# A nanobody against a helix-turn-helix DNA-binding domain protein

The nanobody covers a largely helical surface of its target, a helix-turn-helix DNA-binding domain protein. Methionines, valines and an isoleucine give this surface a nonpolar patch, while asparagines and arginines offer polar contacts.

Target sequence: MSDNQATDGPRFPHVHVELVGQDGNAMSIIGRVAAALRGGGADTREVNQFVNEAMSGDYDNVIATACRWVEVS

Starting nanobody: EVQLLESGGGLVQAGDSLRLSCAASGRTSGIIIMGWFRQAPGKEREFVAAINWIGGVTYYADSVKGRFTISRDNAKNTVYLQMNSLKPEDTAIYYCAALELGDTDEGADGEDIDYWGQGTQVTVSS

A model of the two together, with the target as the first chain:
């Protein structure tokens, strides 16, 4: 039962990020994912797209965006 | 290297407004996000607001939503924090912060904020 995942798999499935949101600091989470994306081969345009998407909503959107781009654990 | 210089702090009365500025200088072309944190006496540093460098999308901590506004002037490499309806609880040292997109992965596991300013004191008396 996973048809909601038809486009599933993050854009960079080989990039893994642990999100230990101890204080819910969105800026640190976005920075950690952006750095991981860059190290995983994302170009500057792709990283900027991630940042724009992550910041475009609330804290839940930051987490949801991270999950769309990288493997979150 | 990037240097961040805050200004605009001071002593005000509850209900007043202040505008903080943070000018970035040096090799700023890699900055992707700038923002503000604050640290009150006896407390841990806490996130206040951020703005992405491209696109101008803003993000706020719940405690300041509706009262504080972050903005940027990319021609001047400067971000601003407009603080309205100030409360004694807003008393803190306010720090500018910047995230840079580096070309190495050595920072992926450590602290995520690359640059901090020296801080500017904001004191709100009741």
């Amino acid at each position: 039962m996973s048809d909601n995942q038809a486009t599933d798999g993050p854009r960079f499935p080989h990039v893994h990020v642990e999100l230990v949101g101890q204080d819910g600091n969105a800026m640190s989470i976005i920075g950690r994912v952006a750095a991981a994306l860059r190290g995983g081969g994302a170009d500057t345009r792709e990283v900027n797209q991630f940042v724009n998407e992550a910041m475009s909503g609330d804290y839940d959107n930051v987490i949801a965006t991270a999950c769309r781009w990288v493997e979150v654990s | 290297e990037v240097q961040l210089l805050e200004s605009g702090g001071g002593l005000v009365q509850a209900g007043d407004s202040l505008r903080l500025s943070c000018a970035a200088s040096g090799r700023t072309s890699g900055i992707i996000i700038m923002g503000w944190f604050r640290q009150a006496p006896g407390k841990e540093r806490e996130f206040v607001a951020a703005i992405n460098w491209i696109g101008g999308v803003t993000y706020y901590a719940d405690s300041v939503k509706g009262r504080f506004t972050i903005s940027r002037d990319n021609a001047k490499n400067t971000v601003y924090l407009q603080m309205n309806s100030l409360k004694p609880e807003d008393t803190a040292i306010y720090y500018c912060a910047a995230l840079e997109l580096g070309d190495t992965d050595e920072g992926a596991d450590g602290e995520d904020i690359d640059y901090w300013g020296q801080g500017t004191q904001v004191t709100v008396s009741s």

All structures and binding changes described here come from computation rather than experiment. Residues are numbered sequentially along each chain. Each design modifies the current lead, which at first is the starting nanobody.

## CDR1 and CDR2 along the target's helices

What does changing isoleucine 32 to valine do to binding? It weakens predicted binding, so isoleucine stays. In CDR1, Ile32 grazes the target's Ala34, Asn48 and Val51. Valine is one carbon smaller and keeps no consistent contact, which suggests that even this light touch is useful.

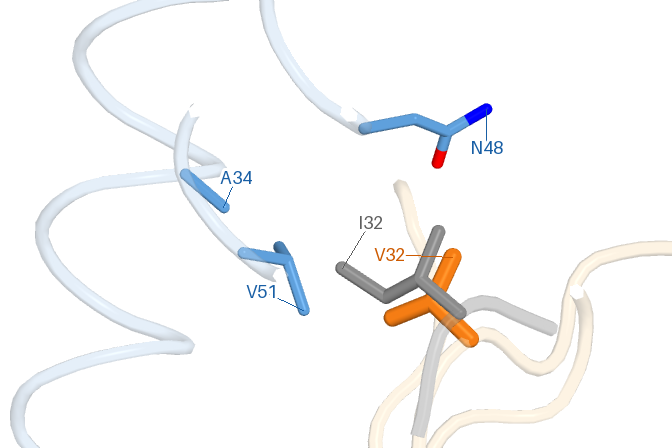
Isoleucine 32 to valine, with the old side chain gray, the new one orange, and target Ala34, Asn48 and Val51 blue. Each close-up shows one of several predicted models, with close polar atoms joined by dashes; the discussion ignores those that don't recur across predictions.

Does the tyrosine 59 to threonine design bind less well than the current lead? Yes, it is predicted to bind less well. The CDR2 tyrosine rests against target Ala26, Met55, Asp58 and Val62 and hydrogen-bonds to the backbone of the target's own Tyr59. Threonine trades all this for a hydrogen bond to the backbone of target Gly57. Elsewhere, binder Val57 gains target Ser56, while binder Phe47 loses target Met27. The small side chain probably cannot replace the ring's reach.

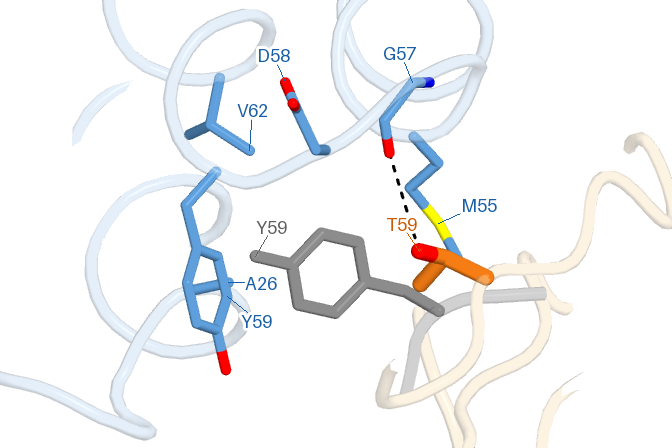
Tyrosine 59 to threonine, with target Ala26, Met55, Gly57, Asp58, Tyr59 and Val62.

Can you tell whether changing isoleucine 54 to arginine damages the interface? Predicted binding likely holds, and the lead is unchanged. Either residue at this CDR2 position only brushes target Asn48, which may explain why the charge matters little. Binder Val57 picks up target Asn52, and binder Asp112 loses target Ser28.

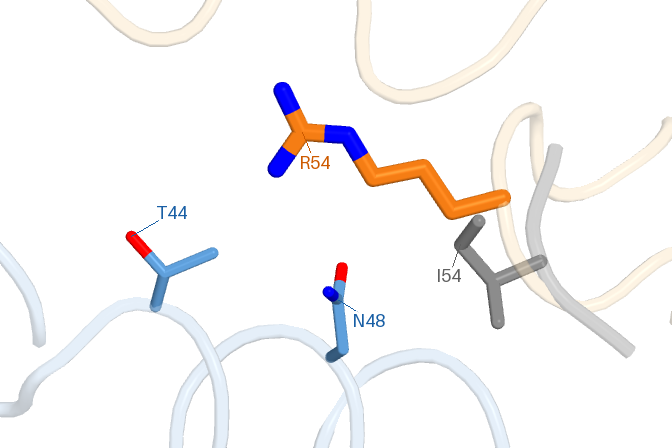
Isoleucine 54 to arginine, near target Thr44 and Asn48.

Is the valine 57 to threonine design an improvement over the current lead? Yes, it is a predicted improvement and becomes the lead. Threonine has nearly valine's shape and preserves this CDR2 position's packing against target Met55, while adding a hydrogen bond to target Asn52. That added bond plausibly explains the gain. The binder's own Asn52 also gains contact with target Val51, and binder Asp112 loses target Ser28.

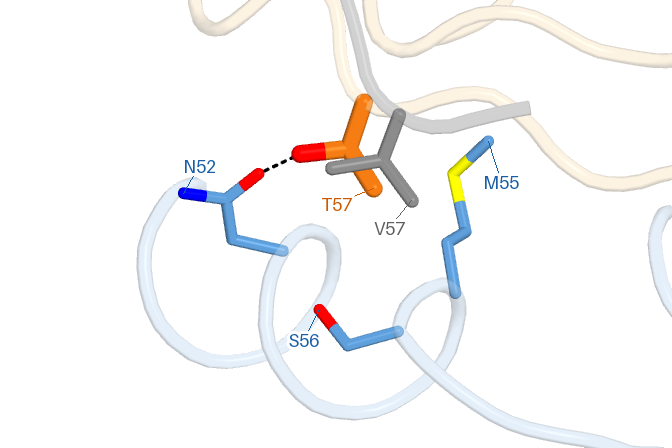
Valine 57 to threonine, beside target Asn52, Met55 and Ser56.

## The loops facing target Arg38 and Asn52

What does changing leucine 101 to tyrosine do to binding? It weakens computed binding. In CDR3, Leu101 lies against target Arg38 and Val47. Tyrosine keeps both, reaches target Asp43 and Thr44, and hydrogen-bonds to the backbone of target Ala42. These extra contacts do not explain the decline.

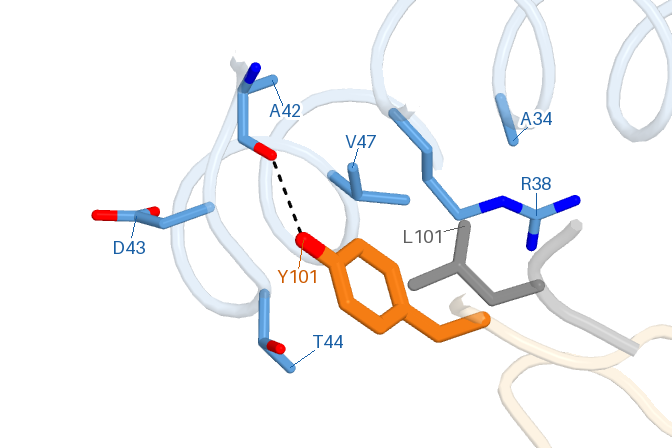
Leucine 101 to tyrosine, with target Arg38, Ala42, Asp43, Thr44 and Val47.

Does changing the binder's asparagine 52 to serine make it bind less well than the current lead? No, it is predicted to bind better, and serine is carried forward with Thr57. This CDR2 residue gives up contact with target Val51 but keeps its hydrogen bond to target Asn52 and its packing against target Met55. The shorter side chain may make the same bond with less crowding.

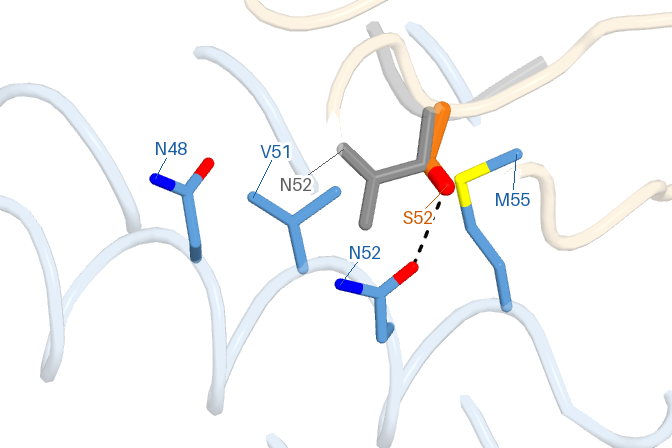
Binder asparagine 52 to serine, with target Asn48, Val51, Asn52 and Met55.

Would changing glycine 55 to serine together with threonine 104 to aspartate damage the interface? Yes, predicted binding likely suffers, and neither is kept. In CDR2, Ser55 turns a faint contact with target Asn52 into a hydrogen bond. In CDR3, Asp104 loses the threonine's light touch on target Arg38. Because the substitutions come together, neither can be blamed alone.

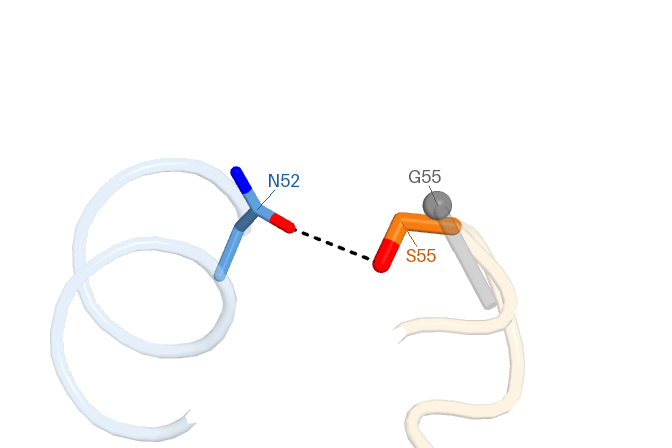
Glycine 55 to serine, beside target Asn52.

## Around target Met27, Arg32 and Met55

Is the isoleucine 33 to histidine design an improvement over the current lead? No, the prediction is a large step backward. Ile33 in CDR1 nestles among target Met27, Ile30, Val51 and Met55. The histidine design cannot be placed reliably on the target, so its contacts are unknown. A polar ring probably suits this greasy patch poorly.

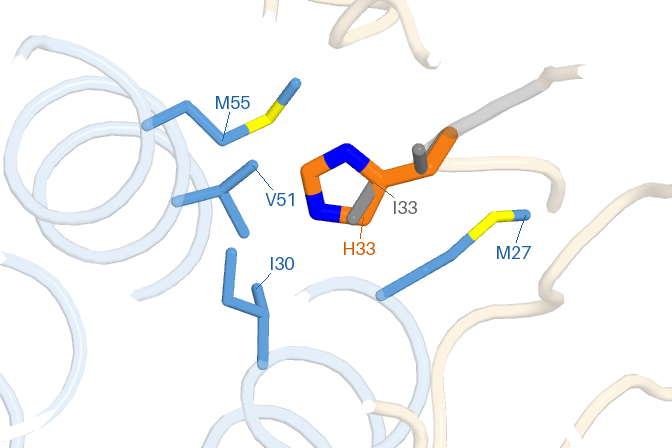
Isoleucine 33 to histidine, overlaid on the earlier design's pose, with target Met27, Ile30, Val51 and Met55.

What does changing glycine 110 to alanine do to binding? Nothing notable; modelled binding holds steady, and glycine stays. Gly110 in CDR3 skims target Ser28 and Arg32, and alanine skims only Arg32. The position seems too peripheral for a methyl group to matter.

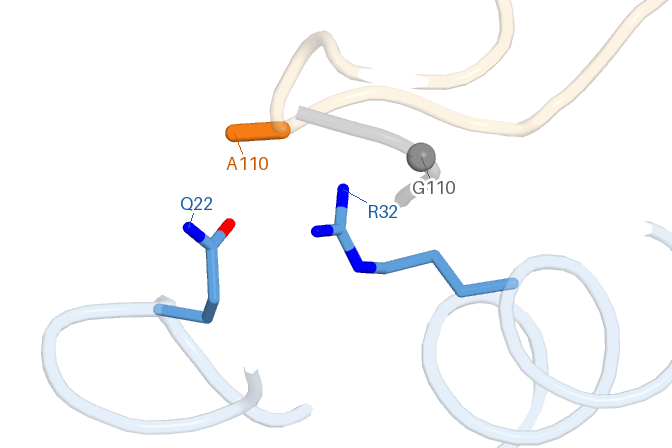
Glycine 110 to alanine, with the old binder overlaid on the new pose, near target Gln22 and Arg32.

Does the threonine 58 to phenylalanine design bind less well than the current lead? Yes, it is expected to bind less well. Both residues at this CDR2 position make only glancing contact with target Met55. The large ring gains no packing, but the contacts leave the loss unexplained.

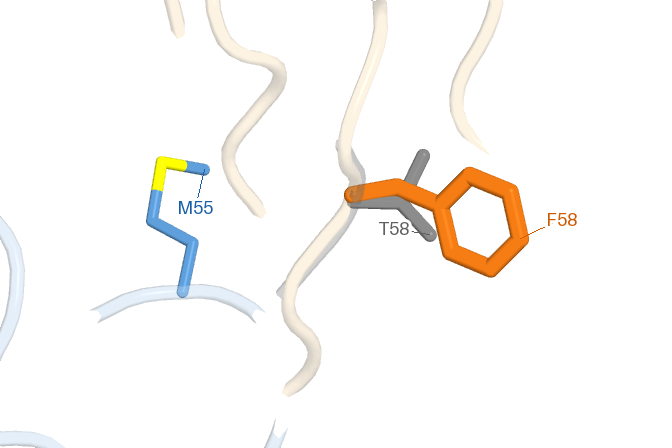
Threonine 58 to phenylalanine, near target Met55.

Can you tell whether changing threonine 58 to aspartate harms the interface? Computed binding likely holds, and the lead keeps threonine. Aspartate has the same marginal contact with target Met55, so a small charged side chain appears to be tolerated here without contributing anything new.

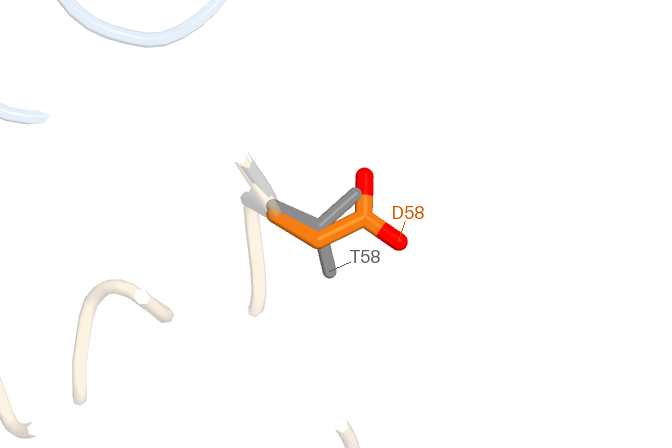
Threonine 58 to aspartate, with no target residue close enough to draw.

Does the alanine 50 to tryptophan design improve on the current lead? No, predicted binding is far worse. Ala50 in CDR2 just reaches target Met27 and Met55, and tryptophan presses against both. However, binder Ile33 and Phe47 lose target Met27, and binder Tyr59 loses target Val62. The bulky ring seems to wedge its neighbors away from their partners.

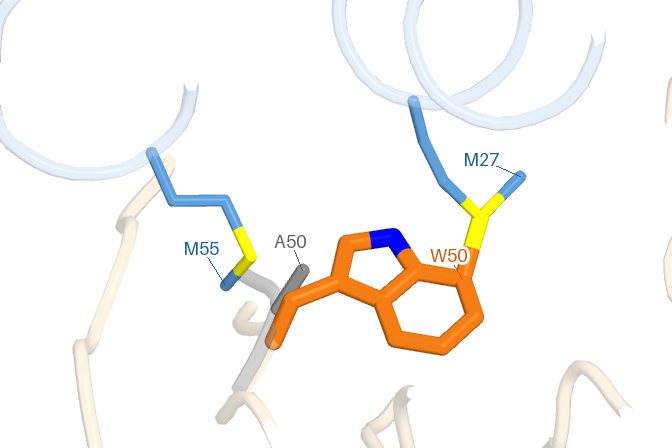
Alanine 50 to tryptophan, with target Met27 and Met55.

## CDR2 and CDR3 across the helical face

What does changing isoleucine 54 to aspartate do to binding? Predicted binding holds steady, and isoleucine remains. In the current lead, Ile54 leans on target Asn48 and its backbone hydrogen-bonds to target Asn52. Aspartate keeps only the Asn48 contact. With arginine also tolerated earlier, this position appears fairly indifferent to charge.

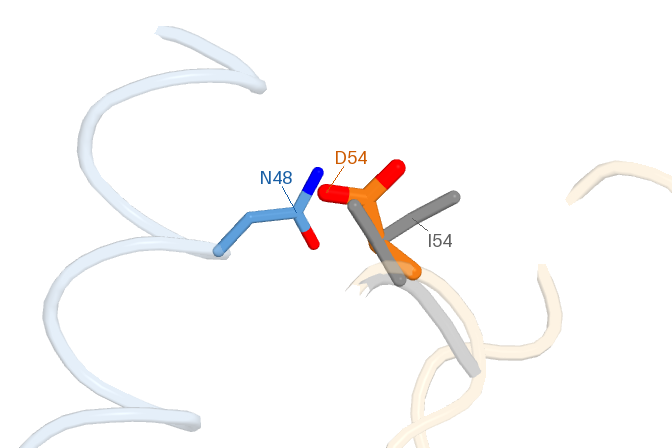
Isoleucine 54 to aspartate, beside target Asn48.

Does the design combining leucine 99 to valine and alanine 108 to serine bind less well than the current lead? No, it is predicted to bind better, and both CDR3 substitutions join the lead. Leu99 contacts target Met27, whereas Val99 sits against target Gly31, and binder Ala50 now settles against that methionine. Ser108 loses the alanine's faint contact with target Arg32. The smaller valine may allow a closer fit, but neither substitution is tested alone.

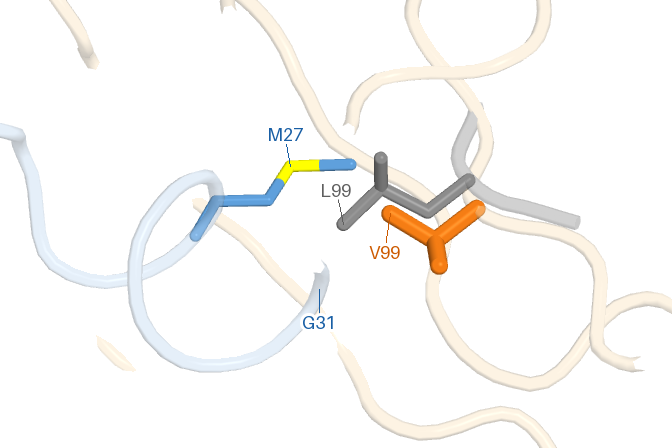
Leucine 99 to valine, with target Met27 and Gly31.

Would changing threonine 57 to serine along with leucine 101 to histidine damage the interface? Yes, predicted binding likely suffers greatly. Ser57 keeps the hydrogen bond to target Asn52 but loses the threonine's packing against target Met55 and Ser56. His101 keeps target Val47 but loses target Arg38 and Thr44, which leucine touches in this lead. Thinner packing at both sites may be responsible, in unknown shares.

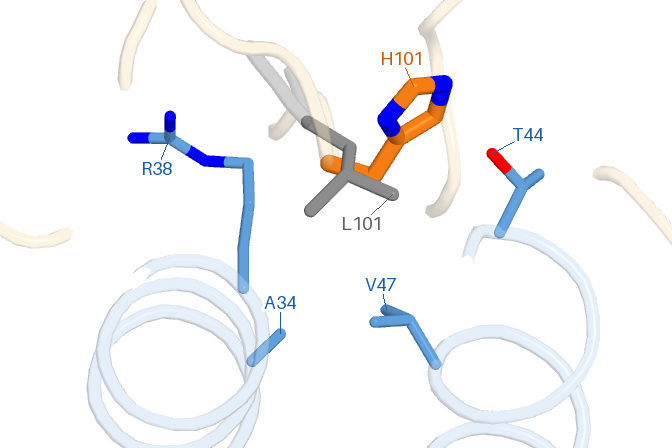
Leucine 101 to histidine, with target Ala34, Arg38, Thr44 and Val47.

Is the tyrosine 59 to methionine design an improvement over the current lead? No, it is a computed step backward. Methionine still touches target Ala26, Met55, Asp58 and Val62, but lacks the hydrogen bond to the backbone of target Tyr59. Threonine also loses that bond, which suggests that a hydroxyl held out on a rigid ring matters here.

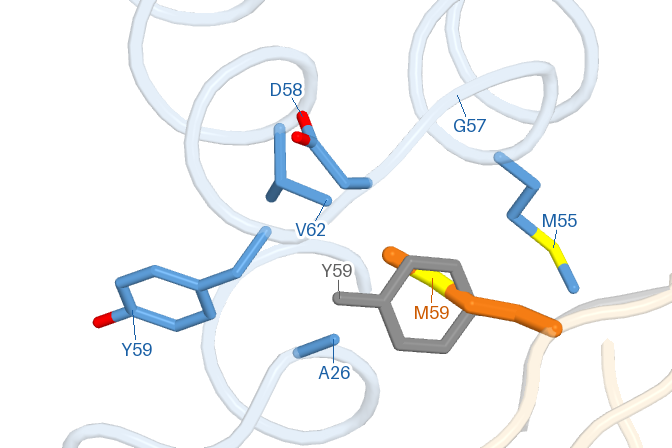
Tyrosine 59 to methionine, with target Ala26, Met55, Asp58, Tyr59 and Val62.

What does changing glycine 102 to aspartate do to binding? Nothing notable is predicted, so glycine stays. The backbone of Gly102 in CDR3 hydrogen-bonds to target Arg38, whereas aspartate only grazes that arginine despite their opposite charges. Binder Leu101 also loses target Thr44. Neither lost contact appears essential.

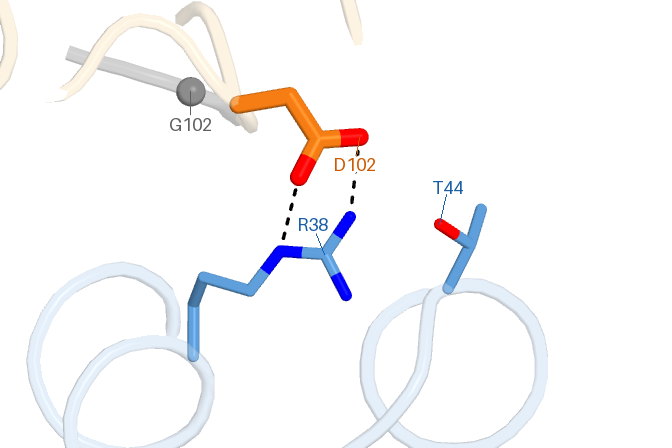
Glycine 102 to aspartate, near target Arg38 and Thr44.

Does the glycine 55 to tyrosine design bind less well than the current lead? Yes, its modelled binding is weaker. Glycine hardly reaches target Asn52, while tyrosine lies against both that residue and target Asn48. Binder Ser52, however, loses its hydrogen bond to target Asn52. An added side chain here may disturb the polar contacts around that asparagine.

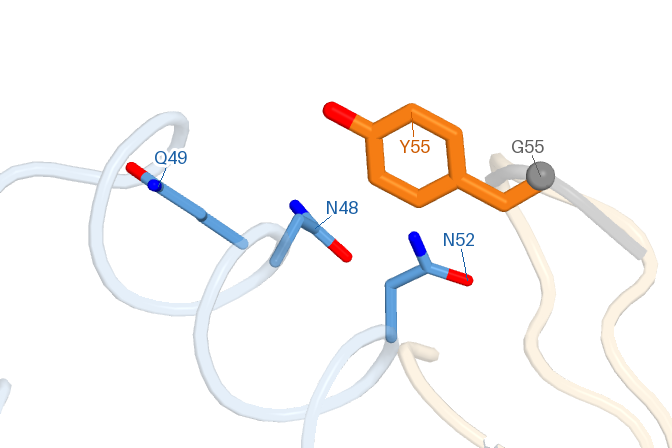
Glycine 55 to tyrosine, with target Asn48, Gln49 and Asn52.

Can you tell whether changing glycine 102 to threonine damages the interface? Predicted binding likely holds, and the lead is unchanged. The backbone hydrogen bond to target Arg38 gives way to a light touch, while binder Asp103 gains a salt bridge to that arginine. This could compensate, although aspartate at position 102 is tolerated without such a bridge.

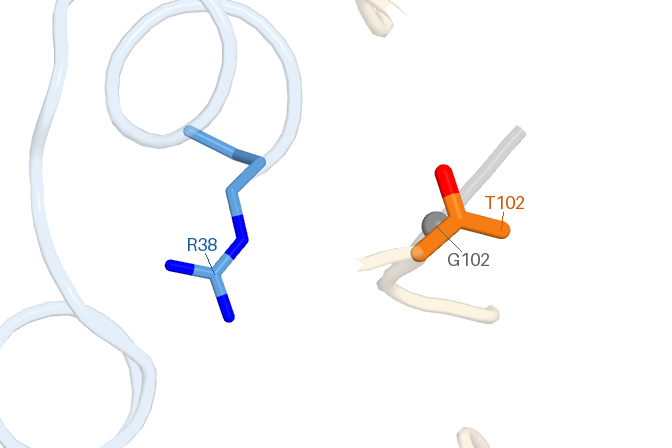
Glycine 102 to threonine, beside target Arg38.

## The whole interface

The best design overall carries asparagine 52 to serine, valine 57 to threonine, leucine 99 to valine and alanine 108 to serine. It is predicted to bind far better than the starting nanobody, and its interface is modelled with confidence.

Final sequence: EVQLLESGGGLVQAGDSLRLSCAASGRTSGIIIMGWFRQAPGKEREFVAAISWIGGTTYYADSVKGRFTISRDNAKNTVYLQMNSLKPEDTAIYYCAAVELGDTDEGSDGEDIDYWGQGTQVTVSS

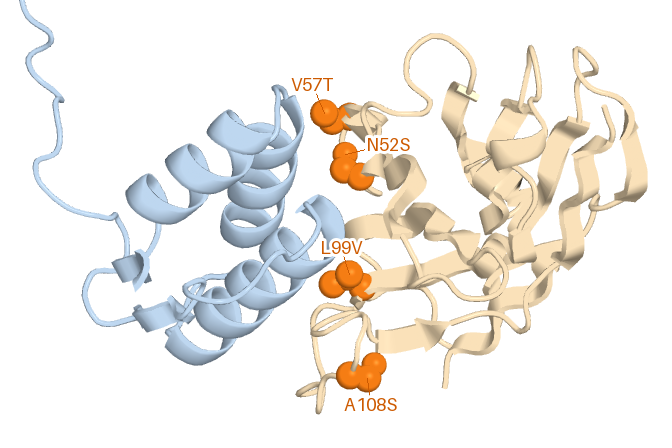
The final complex, with the target pale blue, the binder pale orange, and side chains that differ from the start as orange spheres.

What does this target want from a binder? The predictions favor closely fitted nonpolar side chains around target Met27, supplied by binder Ile33, Phe37, Phe47, Ile113 and a small Ala50. Around target Asn52 and Met55, they favor short hydroxyl-bearing residues that both pack and hydrogen-bond, as binder Ser52 and Thr57 do, along with tyrosine at binder position 59. In CDR3, they favor Leu101 against target Arg38 and Val47, and Val99 against target Gly31, though valine is tested only alongside binder Ser108. Binder Asp112, never varied, supplies a salt bridge to target Arg32.

Binder positions 54, 102 and 110 accept the substitutions tried without predicted gain. The predictions argue against histidine at binder position 33, shortening Ile32, giving up Tyr59, and placing bulky aromatic rings at 50, 55, 58 or 101. On this surface, they favor modest adjustments that preserve packing and hydrogen bonds over larger side chains that simply touch more of the target.